Side-chain requirements of an antibody site on peptidase M15

The site on bacterial peptidase M15 posed a problem of mixed chemistry. A largely helical surface placed small polar and nonpolar side chains among arginines and glutamates, so an antibody Fv had to cover the uncharged parts while accommodating charges of both signs. Binding was never measured, and all structures and outcomes described here were computed.

Target sequence: MTMMLSPHFSLAEFQVTNTGLPNVAGPTARSRMTALCHEVLEPLREDLGQPVHVTSGYRSREVNEEVNGSKTSQHMAGEAADIAVDGAPARDIAAAIVRLGLPFDQVIWYDPERGGHVHVSYTSRWNPRRQVLHAPAAGGYTEGL

Starting design: VH: QVQLQESGAEVMKPGASVKISCKATGYISPVSETEWVKQRPGHGLEWIGEIIMKYGTTYYNEKFKGKATFTADTSSNTAYMQLSSLTSEDSAVYYCARHHNDNLYWGQGTTLTVSS VL: DIELTQSPATLSVTPGDSVSLSCRASQSVQEDLHWYQQKSHESPRLLIKYASESLSGIPSRFSGSGSGTDFTLSINSVETEDFGMYFCQQESGDAWTFGGGTKLEIK

Predicted complex (target, then binder):
């Protein structure tokens, strides 16, 4: 039986990596992933009425370096997940998170050329930024939906 | 301003149980972790584990499984640690700590003395 | 569990001296090492996080360095309020662990 962080999200799926490197979350990161699932991912899943796929969750420092992640990445803290929903454009997923008033810290939606997924984070360490960014095909980031 | 207030000092007999409280005043999210730490002279600081108050999710240091039990009351913003089957090895100062604003705030400590 | 060994155990100095405190981990903790101060009869206080990141409200005379297994806390020009215990702590493993501490005392 896989350990469940919440009704529809497992620890195992949060720890999956394509790098082949060790990717095991410690106790503090597991607690934070649990909060992300309960506060953001479960309500989003309920609203969309279909599975929310976690394509990248927790990243160990080694994994984060291998994928050229930020040194301050919330994936290393257990506060972020990259998600996708079959048949839903990234913009629509991000819009649902905002429309529902979910307590996110950061949402980034990516154009299809950059993966077509959504990065979402939740934090209890500080007051949330409630930042929404777009990662357009051309590179960089712009604010908003 | 966040402040953590722990319950007062306790003197207990071996075999008893005690429940230590940690109440936060000021705003802290109920989903922030509450950490519990033991300090004895000559043994330094030992992490007991943590609880997320809103979900009741707990993680225990293996050394303290069966000794410590965490609970919480979200409405009063209070975390609890129960220590069972007390022995003289449980005599220590017990701290709670909470994450807030990229910092870690500590309670004042609860002194537990276990003596026959 | 990852063992943290602090040295020296006691460091006797005159105010105005600059000092370095060592913390060595039994295996790599990368940069997941934090430093705390604990004065007599007080709770611990976080000084430095992630080996070298400063915190608001902590005097700039405190700095940290290192990665992997070898870490240093530096105090530039020790003040009388700095005397007390200093602990390192790691969060890379399954459980937090703390070093045994370095006592900074007046000569």
């Amino acid at each position: 039986m896989t350990m469940m962080l919440s009704p529809h999200f497992s620890l195992a799926e949060f720890q999956v990596t394509n790098t082949g490197l060790p990717n095991v979350a410690g106790p503090t990161a597991r607690s934070r992933m649990t909060a992300l699932c309960h506060e953001v991912l479960e309500p989003l899943r309920e609203d969309l009425g279909q599975p929310v796929h976690v394509t990248s969750g927790y990243r160990s420092r080694e994994v984060n370096e291998e994928v050229n992640g930020s040194k301050t990445s919330q994936h290393m803290a257990g506060e972020a997940a990259d998600i996708a929903v079959d048949g839903a454009p990234a913009r629509d997923i991000a819009a649902a998170i905002v429309r529902l008033g979910l307590p996110f810290d950061q949402v980034i939606w990516y154009d299809p050329e950059r993966g077509g997924h959504v990065h979402v984070s939740y934090t209890s360490r500080w007051n949330p930024r409630r930042q929404v960014l777009h990662a357009p095909a051309a590179g960089g980031y712009t604010e908003g939906l | 301003q966040v402040q953590l207030q722990e319950s007062g000092a306790e003197v207990m007999k071996p075999g008893a149980s005690v429940k230590i409280s940690c109440k936060a005043t000021g705003y802290i999210s109920p989903v922030s972790e509450t950490e519990w730490v033991k300090q004895r002279p000559g043994h330094g600081l030992e992490w007991i584990g943590e609880i997320i108050m809103k979900y009741g999710t707990t993680y225990y240091n293996e050394k303290f499984k069966g000794k410590a039990t965490f609970t919480a009351d979200t409405s009063s913003n209070t975390a609890y640690m129960q220590l069972s089957s007390l022995t003289s090895e449980d005599s220590a100062v017990y701290y709670c700590a909470r994450h807030h604003n990229d910092n870690l705030y500590w309670g004042q400590g609860t002194t537990l003395t276990v003596s026959s | 569990d990852i063992e943290l060994t602090q040295s020296p155990a006691t460091l006797s100095v005159t105010p105005g001296d600059s000092v370095s405190l060592s913390c060595r981990a039994s295996q790599s903790v990368q940069e997941d090492l934090h430093w705390y101060q604990q004065k007599s009869h007080e709770s611990p206080r976080l000084l430095i996080k992630y080996a070298s990141e400063s915190l608001s409200g902590i005097p700039s005379r405190f700095s940290g360095s290192g990665s992997g297994t070898d870490f240093t806390l530096s105090i530039n020009s020790v003040e009388t309020e700095d005397f007390g215990m200093y602990f390192c702590q790691q969060e890379s493993g399954d459980a937090w662990t703390f070093g045994g501490g370095t006592k900074l005392e007046i000569k």

Residues are numbered sequentially along each chain. Binder residues are marked VH or VL, and unmarked residues belong to the target. Each variant was made from, and compared with, the best design so far, termed the working design.

VL Ala95Asn replaced a CDR-L3 residue that only grazed Pro27. With this replacement, the predicted association improved, and the variant became the working design. The asparagine also only grazed Pro27, and VH Tyr59 lost its packing on Ser31, so the contacts did not explain the gain.

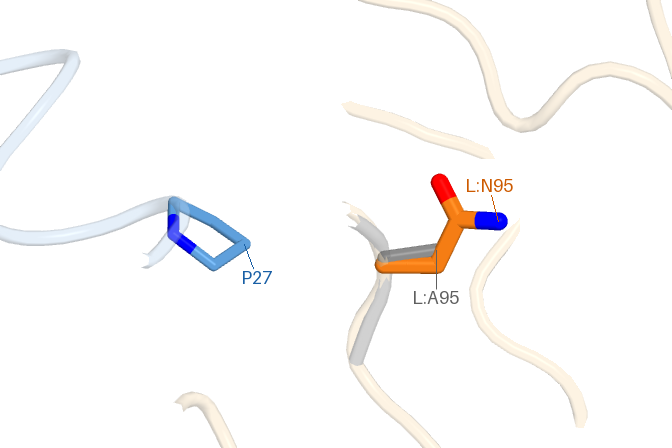
VL Ala95Asn near Pro27, with the old binder laid onto the new pose; in close-ups the old side chain is gray, the new one orange and target residues blue. Here and below, any dashes link polar atoms that lie close in one sampled model; only those that persist from model to model count as bonds in the text.

VH Thr57Ser removed a methyl group from a CDR-H2 residue that packed against Thr34. It was predicted to enhance affinity and was retained. The serine lay in light contact with Leu5, Thr34 and His38, while VL Glu91 gained a hydrogen bond to the Thr28 backbone. The smaller side chain may have let the Fv settle more closely along the helix.

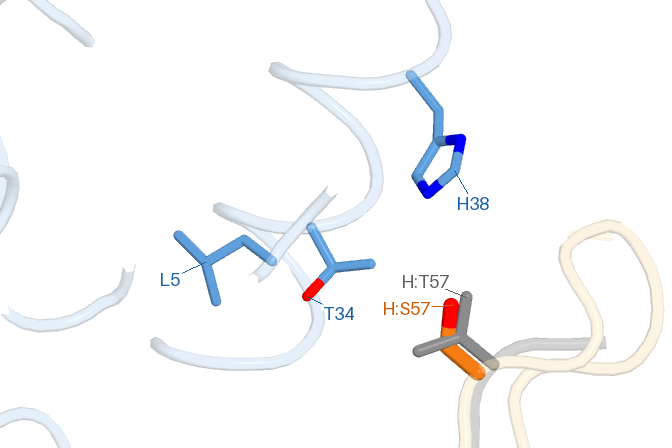
VH Thr57Ser with Leu5, Thr34 and His38.

VH Tyr55His altered a CDR-H2 residue that lay across Thr34, Ala35, His38 and Glu39 and hydrogen-bonded to Glu39. The variant was expected to be far less able to bind and was discarded. No reliable pose emerged. The shorter imidazole presumably could not both cover the helix and reach the carboxylate.

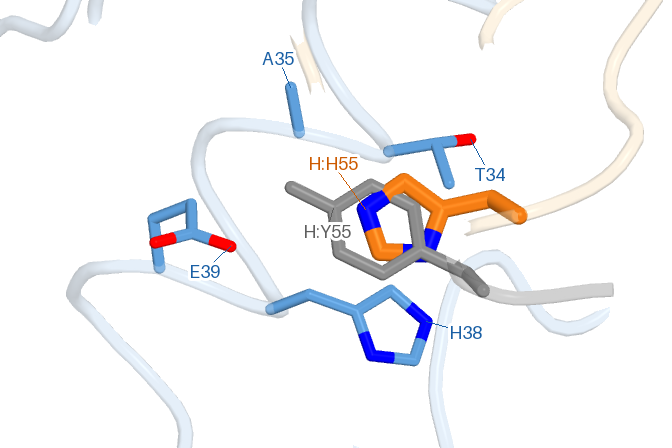
VH Tyr55His with Thr34, Ala35, His38 and Glu39.

VL Asp32Lys reversed a charge in CDR-L1. The aspartate had paired with Arg61 in the starting design but by now had no stable target contact. The variant was modelled as a tighter binder and became the working design. The lysine hydrogen-bonded to Tyr58 and the Ala25 backbone, probably because its long, flexible chain could carry a donor to acceptors the aspartate could not use. Elsewhere, VH Glu50 gained a salt bridge with Arg30, and VL Gln30 packed on Glu62.

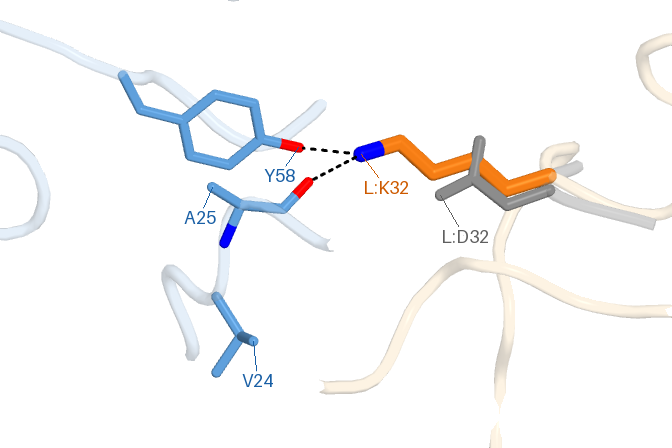
VL Asp32Lys with Val24, Ala25 and Tyr58.

VL Asn95Ala restored the original residue where asparagine grazed Pro27. This form was predicted to grip the target far less tightly, and the asparagine stayed. The marginal contact persisted and some packing was gained elsewhere, but the VH Glu33 hydrogen bond to Ser31, the VH Glu50 bridge to Arg30 and VH Tyr55 packing on Thr34 were lost. Both comparisons thus favored asparagine, perhaps through an indirect effect on loop shape or the seating of the two domains.

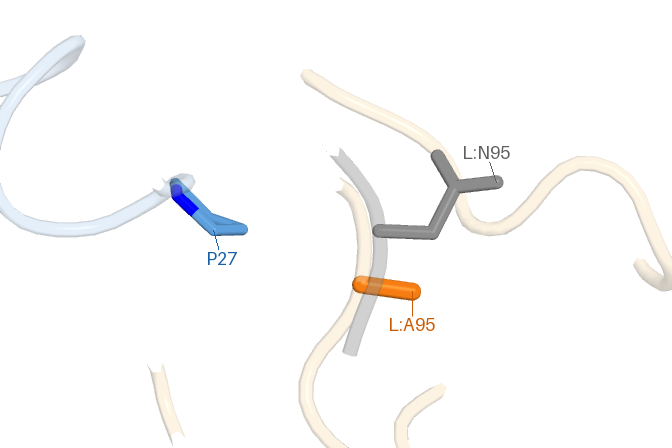
VL Asn95Ala near Pro27.

VH Tyr59Asn exchanged the CDR-H2 ring that packed against Met3 and Arg30 for a small amide. The binder was computed to engage the target much less readily, and the replacement was dropped. It yielded no dependable pose, plausibly because asparagine offered too little surface to the methionine and arginine side chains.

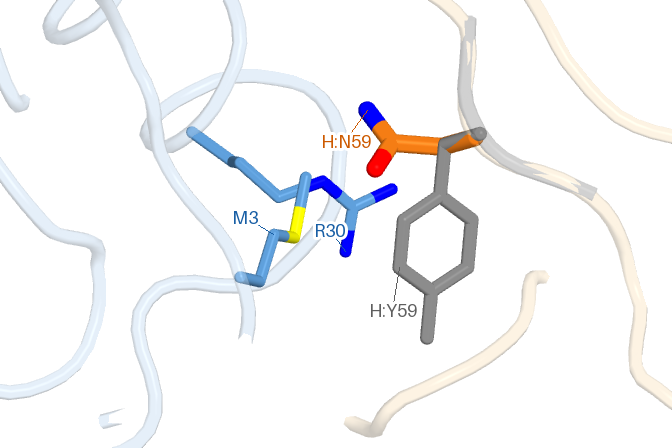
VH Tyr59Asn laid onto the earlier design's pose, with Met3 and Arg30.

VL Gly93Asp added a charged side chain where CDR-L3 brushed Val24, Gly26 and Pro27. The predicted association deteriorated sharply, so the glycine was kept. The complex could not be modelled with confidence. So close an approach may have left no room for a carboxylate, or the loop may have needed a backbone conformation favored by glycine.

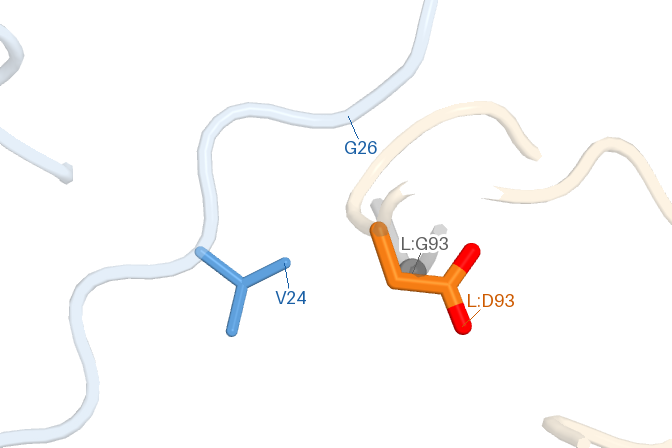
VL Gly93Asp laid onto the earlier design's pose, with Val24 and Gly26.

VH Tyr59Leu placed an aliphatic side chain where the tyrosine met Met3 and Arg30. It greatly diminished predicted affinity and was rejected. Leucine still packed against both residues, but the VH Glu50 bridge to Arg30, VH Tyr55 packing on Thr34 and the VL Lys32 bond to Ala25 disappeared. Hydrophobic contact alone seemed insufficient, and the broad ring may have helped to orient the whole interface.

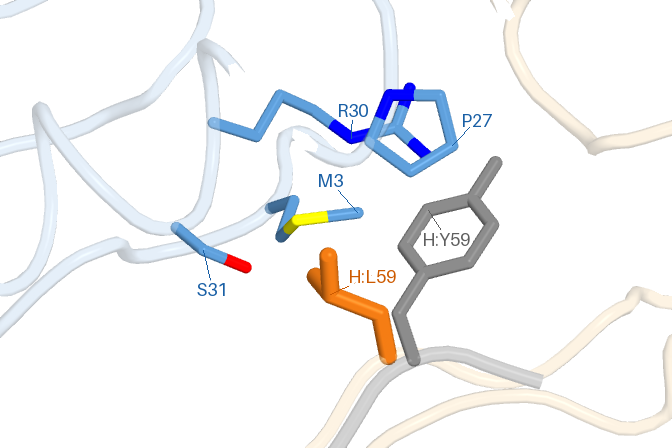
VH Tyr59Leu with Met3, Pro27, Arg30 and Ser31.

VH Tyr55Ser kept a hydroxyl but removed the ring that spanned Thr34, Ala35, His38 and Glu39. The variant was expected to be much less able to bind and was set aside. The pose shifted, with the serine bonding to the Met4 backbone and VH Ile52 leaving Ser31 and Thr34 for Met3. As with histidine, a shorter side chain apparently failed to hold CDR-H2 in place on the helix.

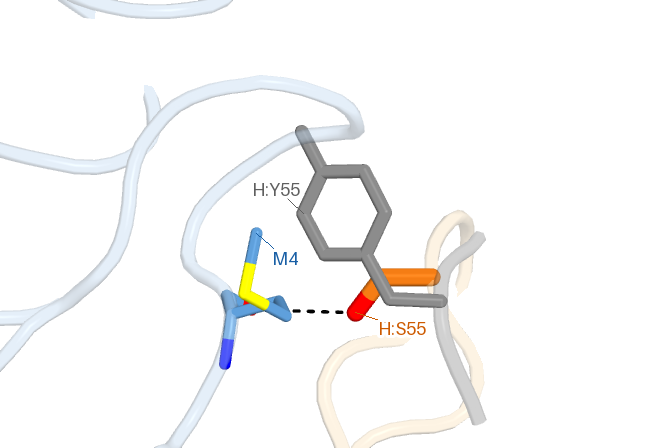
VH Tyr55Ser near Met4, with the old binder laid onto the new pose.

VL Asp94Asn neutralized a CDR-L3 residue whose backbone hydrogen-bonded to Arg30. The variant was modelled as on par with the working design and was not adopted. The bond survived, which suggested that it did not depend on the side-chain charge. VL Glu31 gained packing on Arg61, while VL Lys32 lost its bond to Ala25.

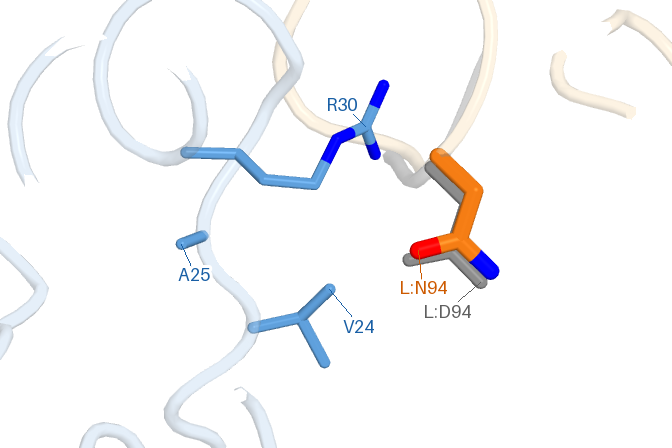
VL Asp94Asn with Val24, Ala25 and Arg30.

VH Ile52Asn made polar a CDR-H2 side chain that rested on Ser31 and Thr34. This form was predicted to hold the target far more weakly and was discarded. No credible pose was obtained. Although both target residues carry hydroxyls, they seemed better served by a branched nonpolar cover than by an amide needing hydrogen-bond partners.

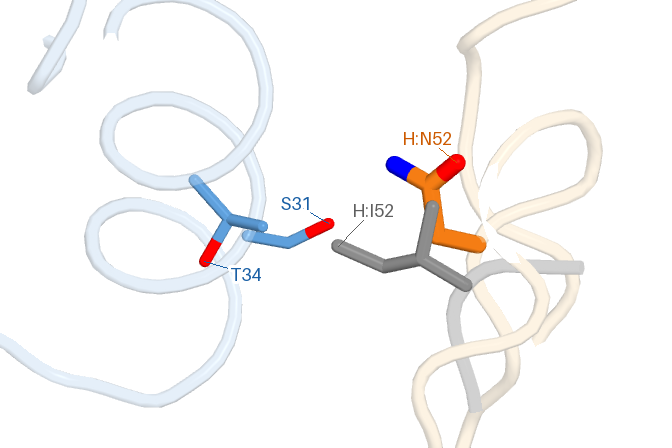
VH Ile52Asn with Ser31 and Thr34.

VH Lys54Arg changed the CDR-H2 cation that formed a salt bridge with Glu39. The binder was computed to bind much as before, and the lysine was left in place. Arginine made the same bridge, implying that either long, positive side chain could serve.

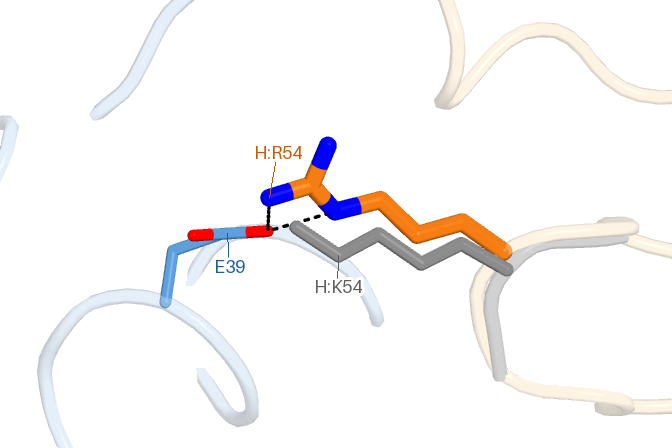
VH Lys54Arg with Glu39.

VL Glu31Ala removed the CDR-L1 carboxylate that paired with Arg61. The predicted association held, but without a gain the replacement was not kept. Alanine made only slight contact with Arg61, and VH Asp102 gained a salt bridge with Arg32. Either the lost ion pair was worth little or the new one compensated for it.

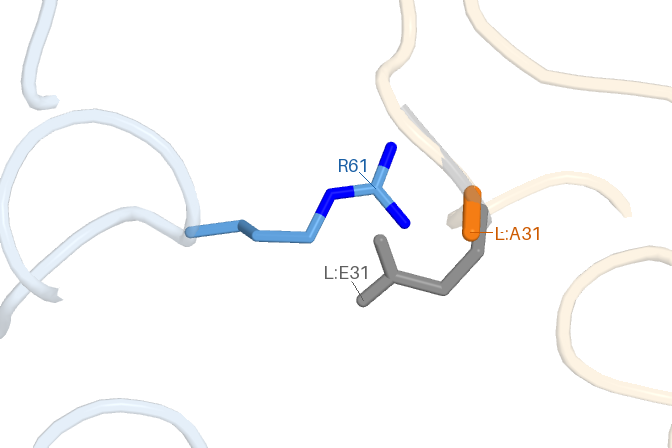
VL Glu31Ala with Arg61.

VH Ile52Pro introduced a constrained ring where isoleucine covered Ser31 and Thr34. It was predicted to diminish affinity severely and was rejected. Proline packed on Ser31 alone and the pose moved. New contacts formed in CDR-H1, but VH Glu33 and VH Glu50 lost their hydrogen bonds to Ser31, and VH Glu50 its bridge to Arg30. Together with the asparagine result, this suggested that both shape and nonpolar character mattered, although proline may also have distorted the backbone.

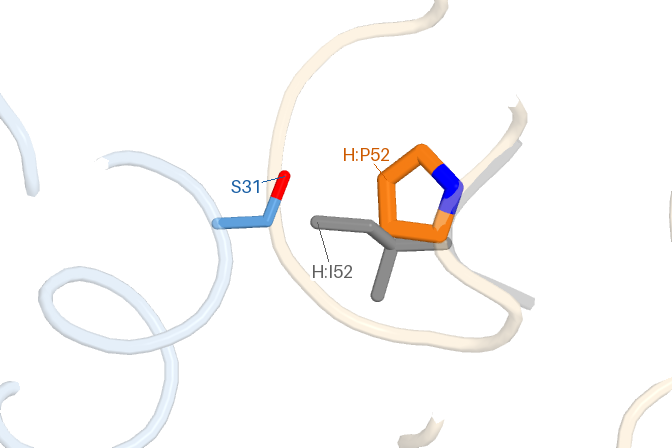
VH Ile52Pro near Ser31, with the old binder laid onto the new pose.

VH Tyr59Arg put a long cation in place of the ring against Met3 and Arg30. The variant was expected to be far less able to bind, and the tyrosine remained. No trustworthy pose was found. Repulsion from Arg30 may have contributed, but the losses with neutral asparagine and leucine pointed to the missing ring as the common cause.

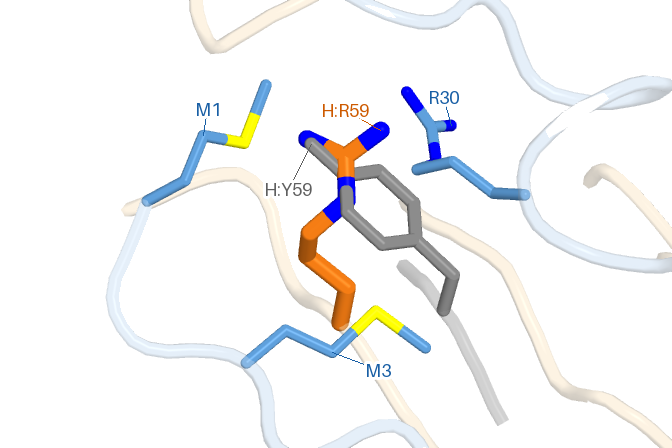
VH Tyr59Arg with Met1, Met3 and Arg30.

VL Glu91Asp shortened a CDR-L3 side chain that hydrogen-bonded to both the backbone and the side chain of Thr28. The variant was modelled as tighter and became the working design. Aspartate kept these bonds and also packed against Thr28, so the shorter acid probably allowed a closer fit. VH Asp102 gained a bridge to Arg32, and VL Gln30 traded packing on Glu62 for a bond to the Arg61 backbone. The links from VH Glu33 to Ser31 by hydrogen bond and from VH Glu50 to Arg30 by salt bridge were lost.

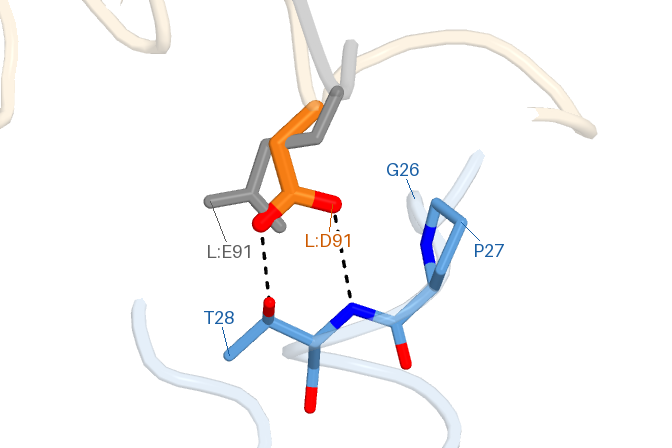
VL Glu91Asp with Gly26, Pro27 and Thr28.

VH His99Thr replaced a CDR-H3 residue at the fringe of Thr28. This form was predicted to grip the target about as tightly and was not carried forward. Threonine made no persistent target contact, and VH Glu33 lost its packing on Ser31. The histidine therefore appeared to contribute little.

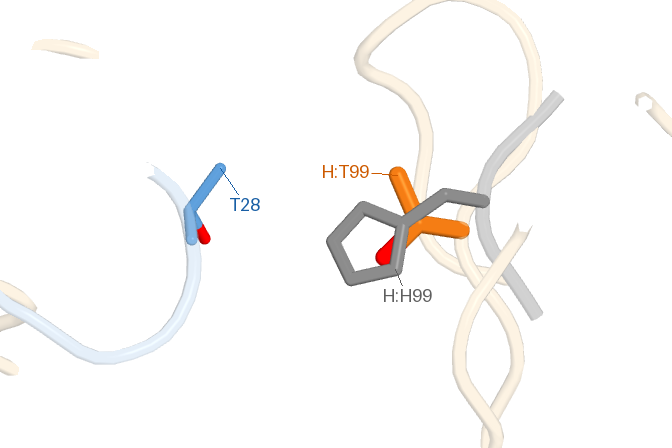
VH His99Thr near Thr28.

The best design overall combined VH Thr57Ser with VL Asp32Lys/Glu91Asp/Ala95Asn. It was predicted to bind far better than the starting design, and its interface was modelled with confidence.

Final design: VH: QVQLQESGAEVMKPGASVKISCKATGYISPVSETEWVKQRPGHGLEWIGEIIMKYGSTYYNEKFKGKATFTADTSSNTAYMQLSSLTSEDSAVYYCARHHNDNLYWGQGTTLTVSS VL: DIELTQSPATLSVTPGDSVSLSCRASQSVQEKLHWYQQKSHESPRLLIKYASESLSGIPSRFSGSGSGTDFTLSINSVETEDFGMYFCQQDSGDNWTFGGGTKLEIK

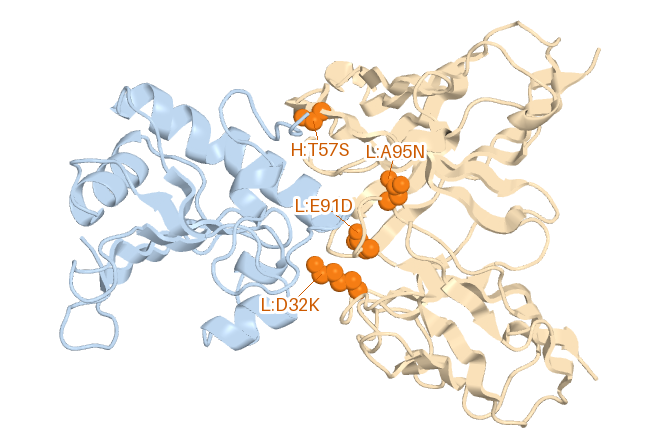
The final complex, with the target pale blue, the binder pale orange and the side chains that differ from the start as orange spheres.

The predictions favored a binder that covered the helical face with CDR-H2, using VH Ile52 on Ser31 and Thr34, VH Tyr55 across Thr34, Ala35, His38 and Glu39, and VH Tyr59 on Met3 and Arg30. Beside these, they preferred a small serine at VH 57 and accepted either lysine or arginine at VH 54, opposite Glu39. In the light chain they favored a long donor at VL 32 reaching Tyr58, a short acid at VL 91 against Thr28, glycine at VL 93 and, for reasons the contacts left unclear, asparagine at VL 95. The charges at VL 31 and VL 94 and the histidine at VH 99 each appeared dispensable. The changes to avoid, on these predictions, were shortening VH Tyr55, removing the ring of VH Tyr59, placing an amide or proline at VH 52, putting an acid at VL 93 and returning VL 95 to alanine.